Nanobody design against a Brucella phage tail assembly protein

The site on this Brucella phage tail assembly protein poses a mixed chemical problem. A binder has to satisfy the exposed backbone of a strand, meet acidic side chains and a polar loop, and cover the hydrophobic residues lying beside them. The structures and outcomes described here all come from computation, and none has been checked by experiment.

Target sequence: MENELTIPHKLLVPINDENGGKITELAFTEPDVGQMIDVEETSHREVERTMRMLAMMCGLPFQVFRKIKGRDIAQIVAKTESILGNVK

Starting nanobody: QVQLVESGGGLVQPGGSLRLSCAASGFTSGILVMAWFRQAPGKEREGVSWLKTSDGSTTYVDSVKDRFTISRHNANNTVYLQMNMLKPEDTAIYYCAAGPWVSTNLGASGMTYWGQGTQVTVSS

Backbone model:
Amino acid sequence: MENELTIPHKLLVPINDENGGKITELAFTEPDVGQMIDVEETSHREVERTMRMLAMMCGLPFQVFRKIKGRDIAQIVAKTESILGNVK
Amino acid sequence: QVQLVESGGGLVQPGGSLRLSCAASGFTSGILVMAWFRQAPGKEREGVSWLKTSDGSTTYVDSVKDRFTISRHNANNTVYLQMNMLKPEDTAIYYCAAGPWVSTNLGASGMTYWGQGTQVTVSS
């Protein structure tokens, strides 16, 4: 039996998907080691790596994730801190 | 990670009924949408029905509205498609799909996981 950590978030400001719709809800699932490795190879900038990790955790292409507004990202970061902040 | 397994397909006469099942296993807590798609011979895969796992709300493509019902079993991530008043044009491979985000666009773009499909044939 595995501990499954998932954090839902309803966007305060829906964002455009690439097909004419609006994304309204996301689920962030704890990343695995492979995802963490993949993100490390993408950028030297810590903020960008964190955002790419969050995008991967909710299954969005990074270009779509970049459309998330500041008030949503602030809440997302606070909610996901326990998943991302438990690494020592 | 997530596996989807469909069952319940078969051959049925026009006007008949079938109930498809989709059992989800693995890390399912990150699934916010479960859906049925279908692909008829020589055609592109099209969405049929969607269910949002958070509140149970459902959506259907117009061609199956009032004939098909998507539902979910209480205690697990098993999703059903009750198909009534079947027509020959409903003949297709039916696929279960699931994904981690919700969009107002009810297409395949948010679907991360797909089953292998189950054949439904409506013929005299």

Numbering is sequential along each chain and follows no antibody scheme. At the start, the nanobody's CDR3 runs along the target strand from K22 to A27, pairing backbone to backbone, and reaches the target loop at D17 and N19. CDR1 lies near target E2, E4, T6 and A27, and CDR2 meets target E25. Every replacement is in the nanobody, and each design is compared with the working design, the best so far.

The first design makes T104Y in CDR3. T104 pairs its backbone with target K22 and also hydrogen-bonds to that residue's backbone through its side chain. The design scores far below the working design, and no reliable binding pose emerges. Tyrosine keeps a hydroxyl but holds it much farther out, probably beyond where that bond can form.

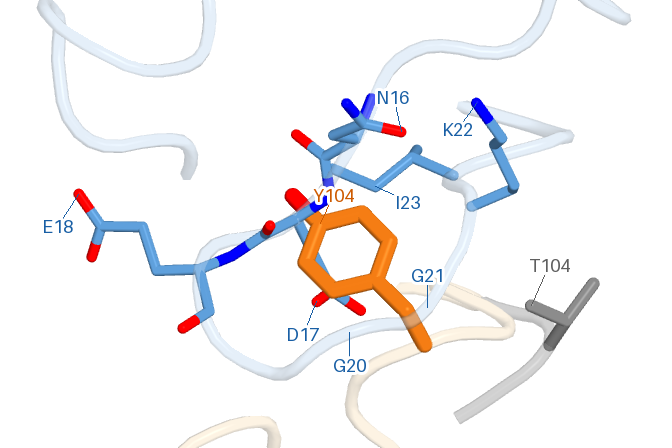
T104Y is overlaid on the earlier pose near target D17, K22 and I23, with the old side chain gray, the new one orange and target residues blue. Throughout, dashed lines are the polar contacts of just the one model drawn; the text goes by what most predictions agree on, which may be fewer bonds.

T104Q puts a flexible amide at the same contact with target K22. The predicted effect is strongly negative, again without a dependable pose. Both replacements can form hydrogen bonds, so polarity alone seems insufficient. Threonine's short reach and strand-favoring branched shape are probably what suit this spot.

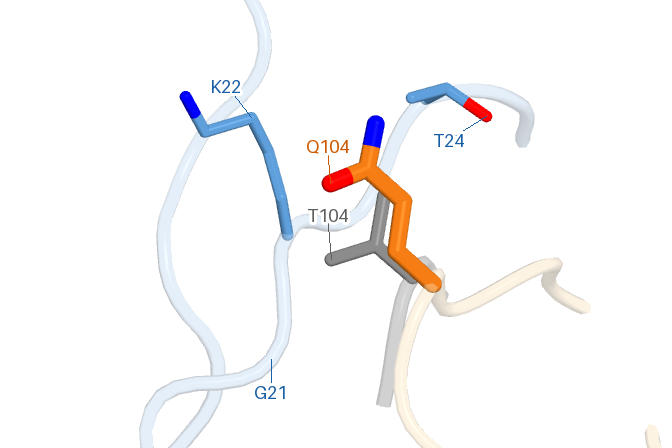
T104Q is shown with target G21, K22 and T24.

In CDR1, S29H replaces a serine that hydrogen-bonds to target T6. This design scores below the working design, and its placement is uncertain. The ring may fit poorly where the small hydroxyl sat, although no contacts are available to confirm that.

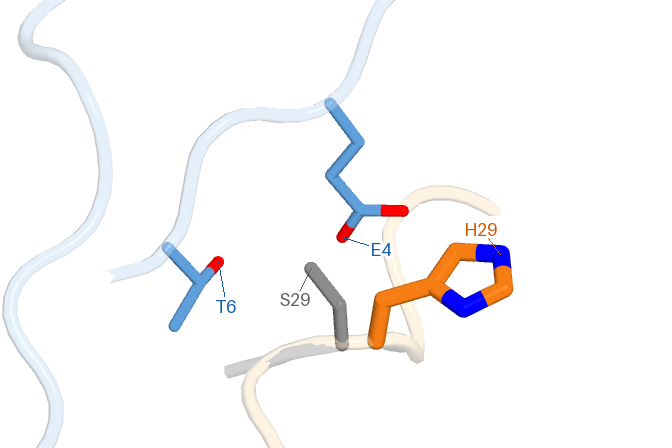
S29H is overlaid on the earlier pose beside target E4 and T6.

The next design combines G26Y in CDR1 with K52M in CDR2. G26 only grazes target E4, while K52 forms a salt bridge with target E25. The predicted effect is negative, and the complex is poorly defined. Methionine cannot complement the glutamate's charge, a plausible cost, but the added tyrosine could also be responsible.

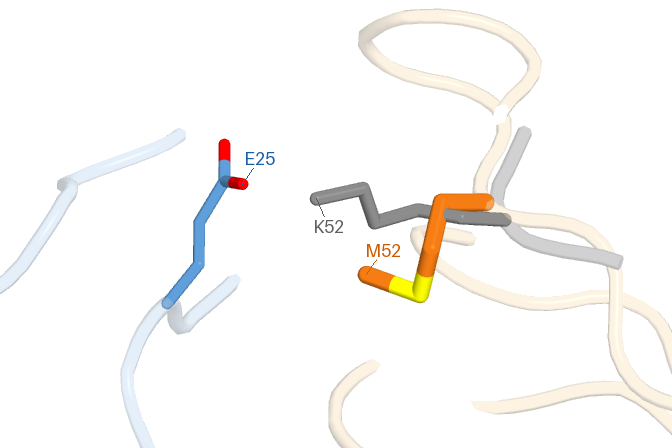
K52M is shown with target E25.

F27L, S29I and S103K are made together. F27 rests against target E2 and E4, S29 bonds to target T6, and S103 in CDR3 bonds to target D17 and the backbone of K22. The combination scores far below the working design, with no trustworthy pose. Lysine could in principle pair with the aspartate, but may be too long for serine's close-range bonds. Its share of the loss cannot be separated from the CDR1 changes.

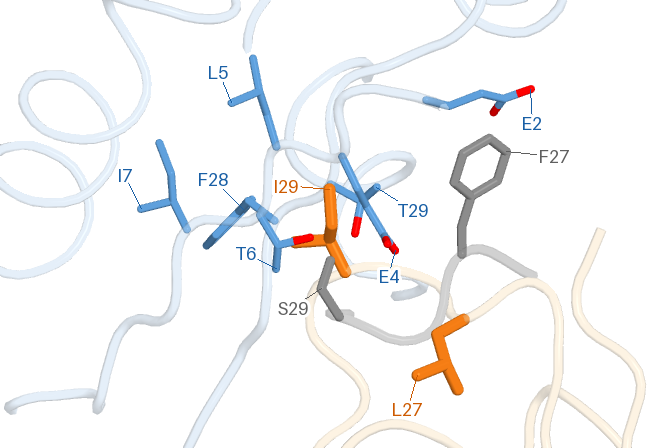
S29I and F27L are overlaid on the earlier pose near target E2, E4 and T6.

G99S changes a CDR3 residue that has no persistent contact with the target. It scores above the working design and takes its place. S99 makes no steady contact either, but its neighbors shift. V102 adds a backbone hydrogen bond to target T24, and S109 settles against target N19. Meanwhile P100 loses its backbone pairing with target A27, and W101 loses its contact with target L26 and its bond to the G59 backbone. These trades do not clearly explain the gain; serine may restrict the loop more usefully than glycine does.

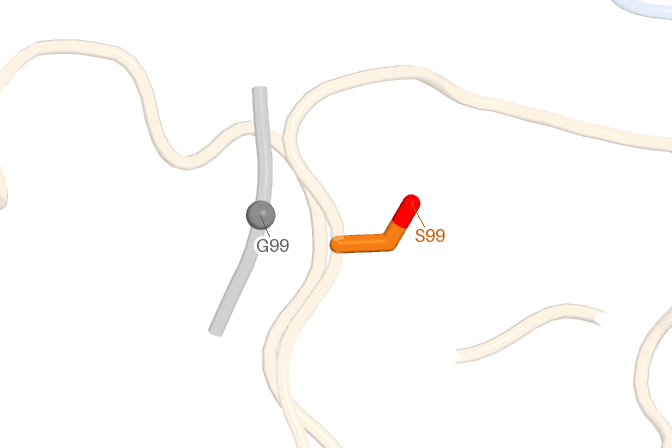
G99S is shown with no target residue close enough to be drawn.

V102R and S109L both alter CDR3. V102 pairs its backbone with target T24 and E25 and leans its side chain on E25, while S109 contacts target N19 and bonds to it through its own backbone. The predicted effect is strongly negative, and no credible pose results. A nearby glutamate is not enough to make this arginine-bearing design work, and either larger side chain might disturb the loop.

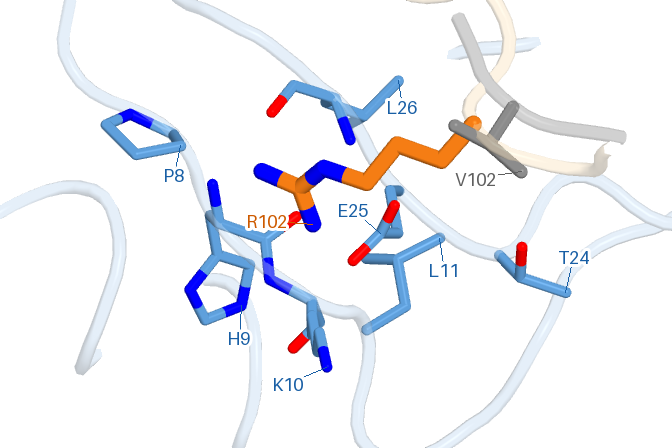
V102R is overlaid on the earlier pose near target T24, E25 and L26.

Another design carries S29R, L32T and, in CDR2, S54G. S29 now bonds to target E4 and, through its backbone, to T6. L32 in CDR1 covers target E25, L26 and A27, and S54 brushes target E25. The result scores far below the working design and cannot be placed reliably. Shrinking L32 may remove useful nonpolar cover from the strand, though the replacements are not tested separately.

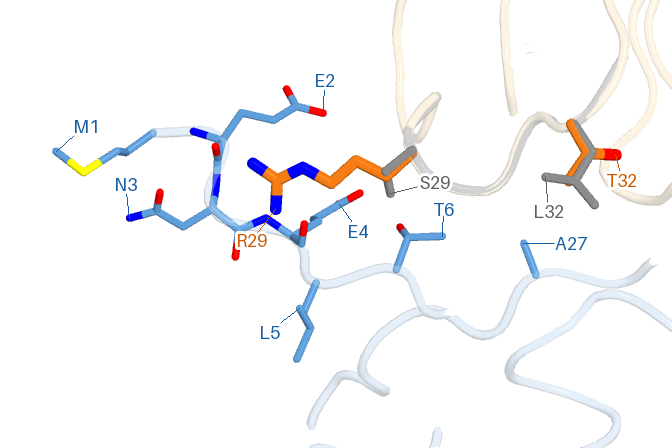
S29R and L32T are overlaid on the earlier pose near target E4, T6 and A27.

G30R in CDR1 is combined with P100L and S103G in CDR3. G30 lightly touches target A27 and T29, and P100 does the same at target A27 and C58. S103 bonds to target D17 and the K22 backbone and lies against I23. The predicted effect is large and negative, with the pose unresolved. Losing the serine hydroxyl and proline's rigidity could loosen CDR3, but the arginine may contribute too.

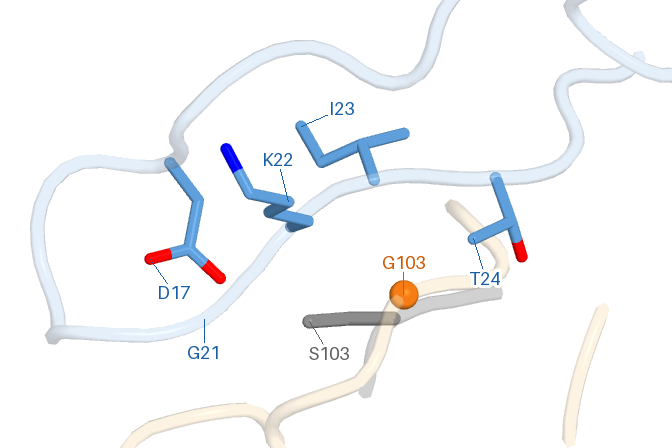
S103G is overlaid on the earlier pose near target D17, K22 and I23.

V102S changes only the valine that pairs with target T24 and E25. It scores far below the working design and yields no convincing pose. Serine has the same backbone groups, so the side chain evidently matters. Valine probably helps hold the extended strand shape while covering the nonpolar stem of the glutamate.

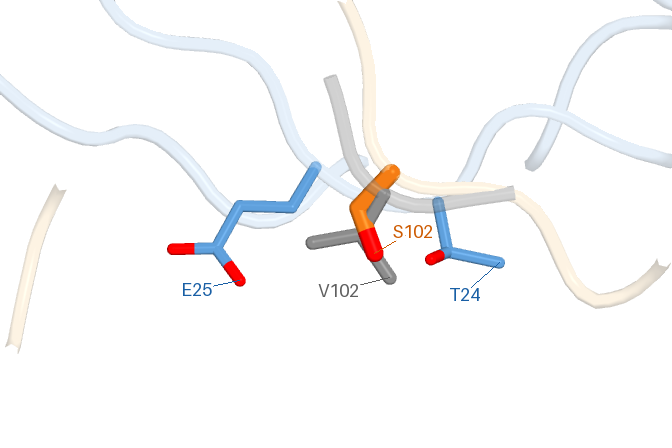
V102S is shown with target T24 and E25.

S29G and W101Y come next. S29 bonds to target E4 and T6, and W101 in CDR3 lies against target I23, G59 and L60. The predicted effect is positive, and this becomes the working design. G29 only skims target E4 and T29, while Y101 keeps the contacts with target I23 and L60. P100 now rests on target G59, and V102 gives up its extra bond to target T24. The smaller ring appears sufficient for this hydrophobic patch and the serine's bonds appear dispensable, though neither replacement can be credited alone.

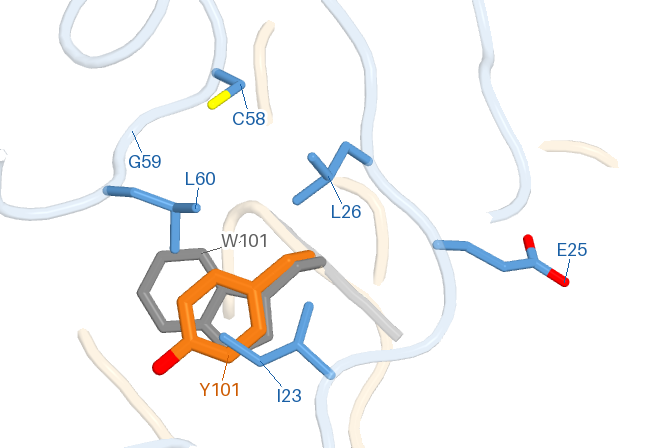
W101Y is shown with target I23, G59 and L60.

G29A is paired with V102F. G29 has only faint contact with target E4 and T29, and V102 still lies along target T24 and E25. The pair scores below the working design. A29 grazes target T29, M56 and M57, while F102 keeps the backbone pairing but loses the side-chain contact with target E25. That lost contact is a plausible cause, although the alanine's effect is unknown.

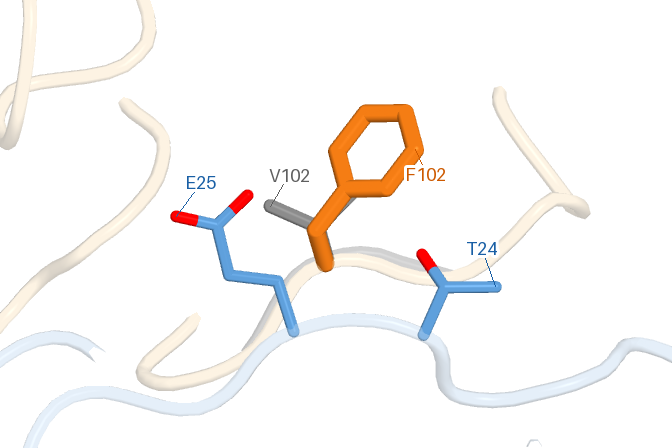
V102F is shown with target T24 and E25.

T28S and L32F both change CDR1, where T28 brushes target E4 and T29 and L32 covers target E25 to A27. The predicted effect is negative. S28 makes a backbone hydrogen bond to target Q35, and F32 keeps leucine's contacts while also reaching target P8. Farther away, S109 no longer rests against target N19. The added contacts may come with a shift that disfavors CDR3, but the cause is unclear.

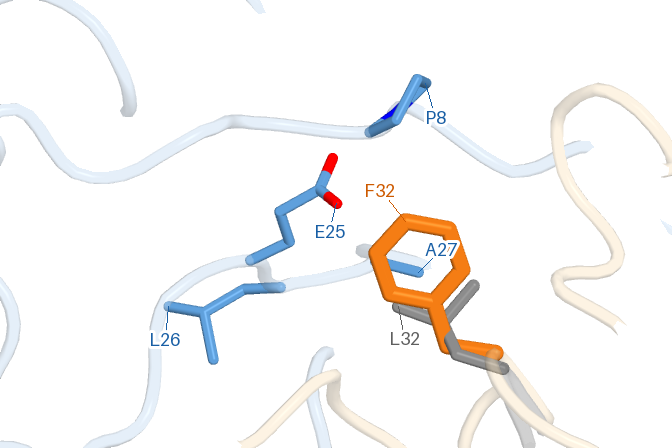
L32F is shown with target P8, E25, L26 and A27.

G29V, G30M and S54N replace residues at the fringe of the interface: G29 near target E4 and T29, G30 near target T29, and S54 near target E25. This design scores above the working design and is carried forward. V29 sits against target G59, and M30 lies across target T6 and A27 with a backbone bond to T29. N54 hydrogen-bonds to target E25, and V102 regains its extra bond to target T24. Turning glancing contacts into nonpolar packing and giving the glutamate another partner probably explains the gain, which belongs to the set as a whole.

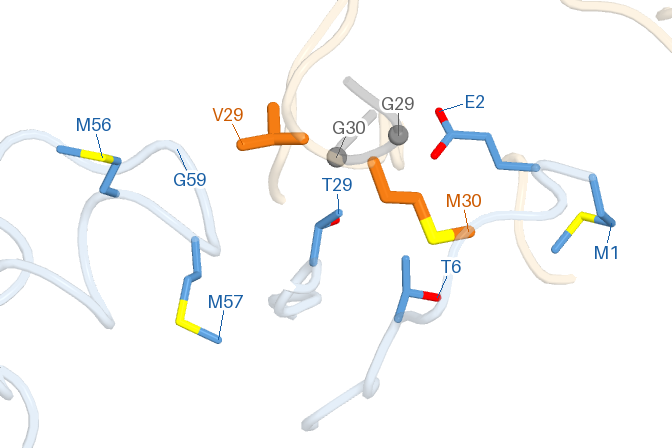
G30M and G29V are shown with target T6, T29 and G59.

V102I and N105Q each lengthen a CDR3 side chain by one carbon. V102 pairs with target T24 and E25, and N105 bonds to the backbone of target N19. The design scores below the working design. Both new residues keep the old contacts, but the salt bridge between nanobody K52 and target E25 disappears. Isoleucine might nudge the glutamate out of position, although the glutamine cannot be excluded.

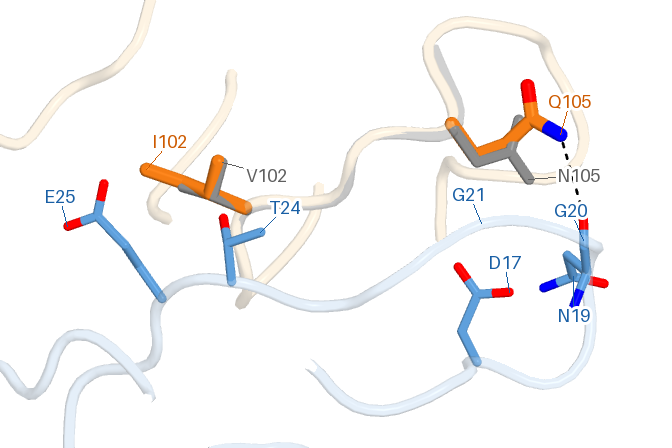
V102I and N105Q are shown with target N19, T24 and E25.

V102Y alone replaces the valine lying along target T24 and E25. Its predicted effect is strongly negative. Y102 keeps the backbone pairing and the contact with target E25, but the extra bond to target T24 is lost, as is the bond from nanobody N54 to target E25. The ring probably disturbs the arrangement around the glutamate. With V102S, this suggests that the position needs a compact, branched, nonpolar side chain.

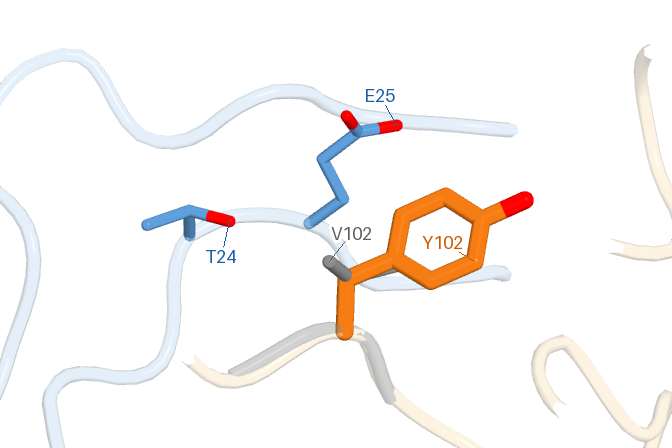
V102Y is shown with target T24 and E25.

The best design overall carries S29V, G30M, S54N, G99S and W101Y relative to the start. It scores far above the starting nanobody, and its interface is predicted with confidence.

Final nanobody: QVQLVESGGGLVQPGGSLRLSCAASGFTVMILVMAWFRQAPGKEREGVSWLKTNDGSTTYVDSVKDRFTISRHNANNTVYLQMNMLKPEDTAIYYCAASPYVSTNLGASGMTYWGQGTQVTVSS

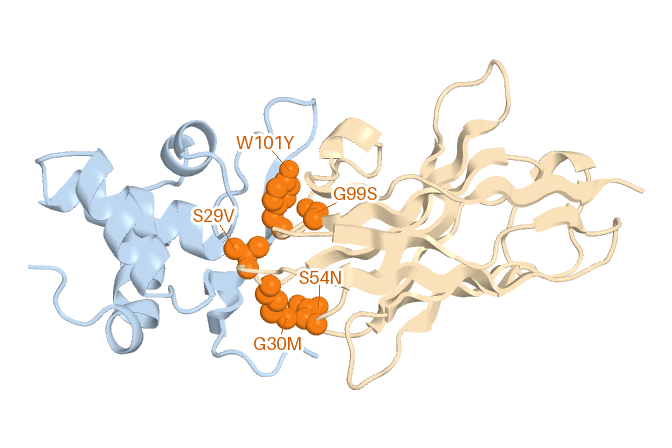
The whole final complex is shown with the target pale blue, the nanobody pale orange and the side chains that differ from the start as orange spheres.

The predictions favor a binder whose CDR3 pairs with the target strand from K22 to E25 using short side chains. Valine at nanobody position 102 and threonine at 104 have the clearest support, along with serine at 99 away from the contact surface. The best design also keeps small polar residues, S103, N105 and S109, facing the target loop at D17 and N19, and an aromatic Y101 over target I23 and L60.

On less direct evidence, target E25 is best met by a positive charge and a hydrogen-bond donor, here K52 and N54. The surface around target T6, A27 and G59 suits aliphatic side chains in CDR1, here V29, M30 and L32. The predictions argue against serine or tyrosine at 102, long side chains at 104 and histidine at 29, and they suggest caution with any replacement that costs target E25 a polar partner.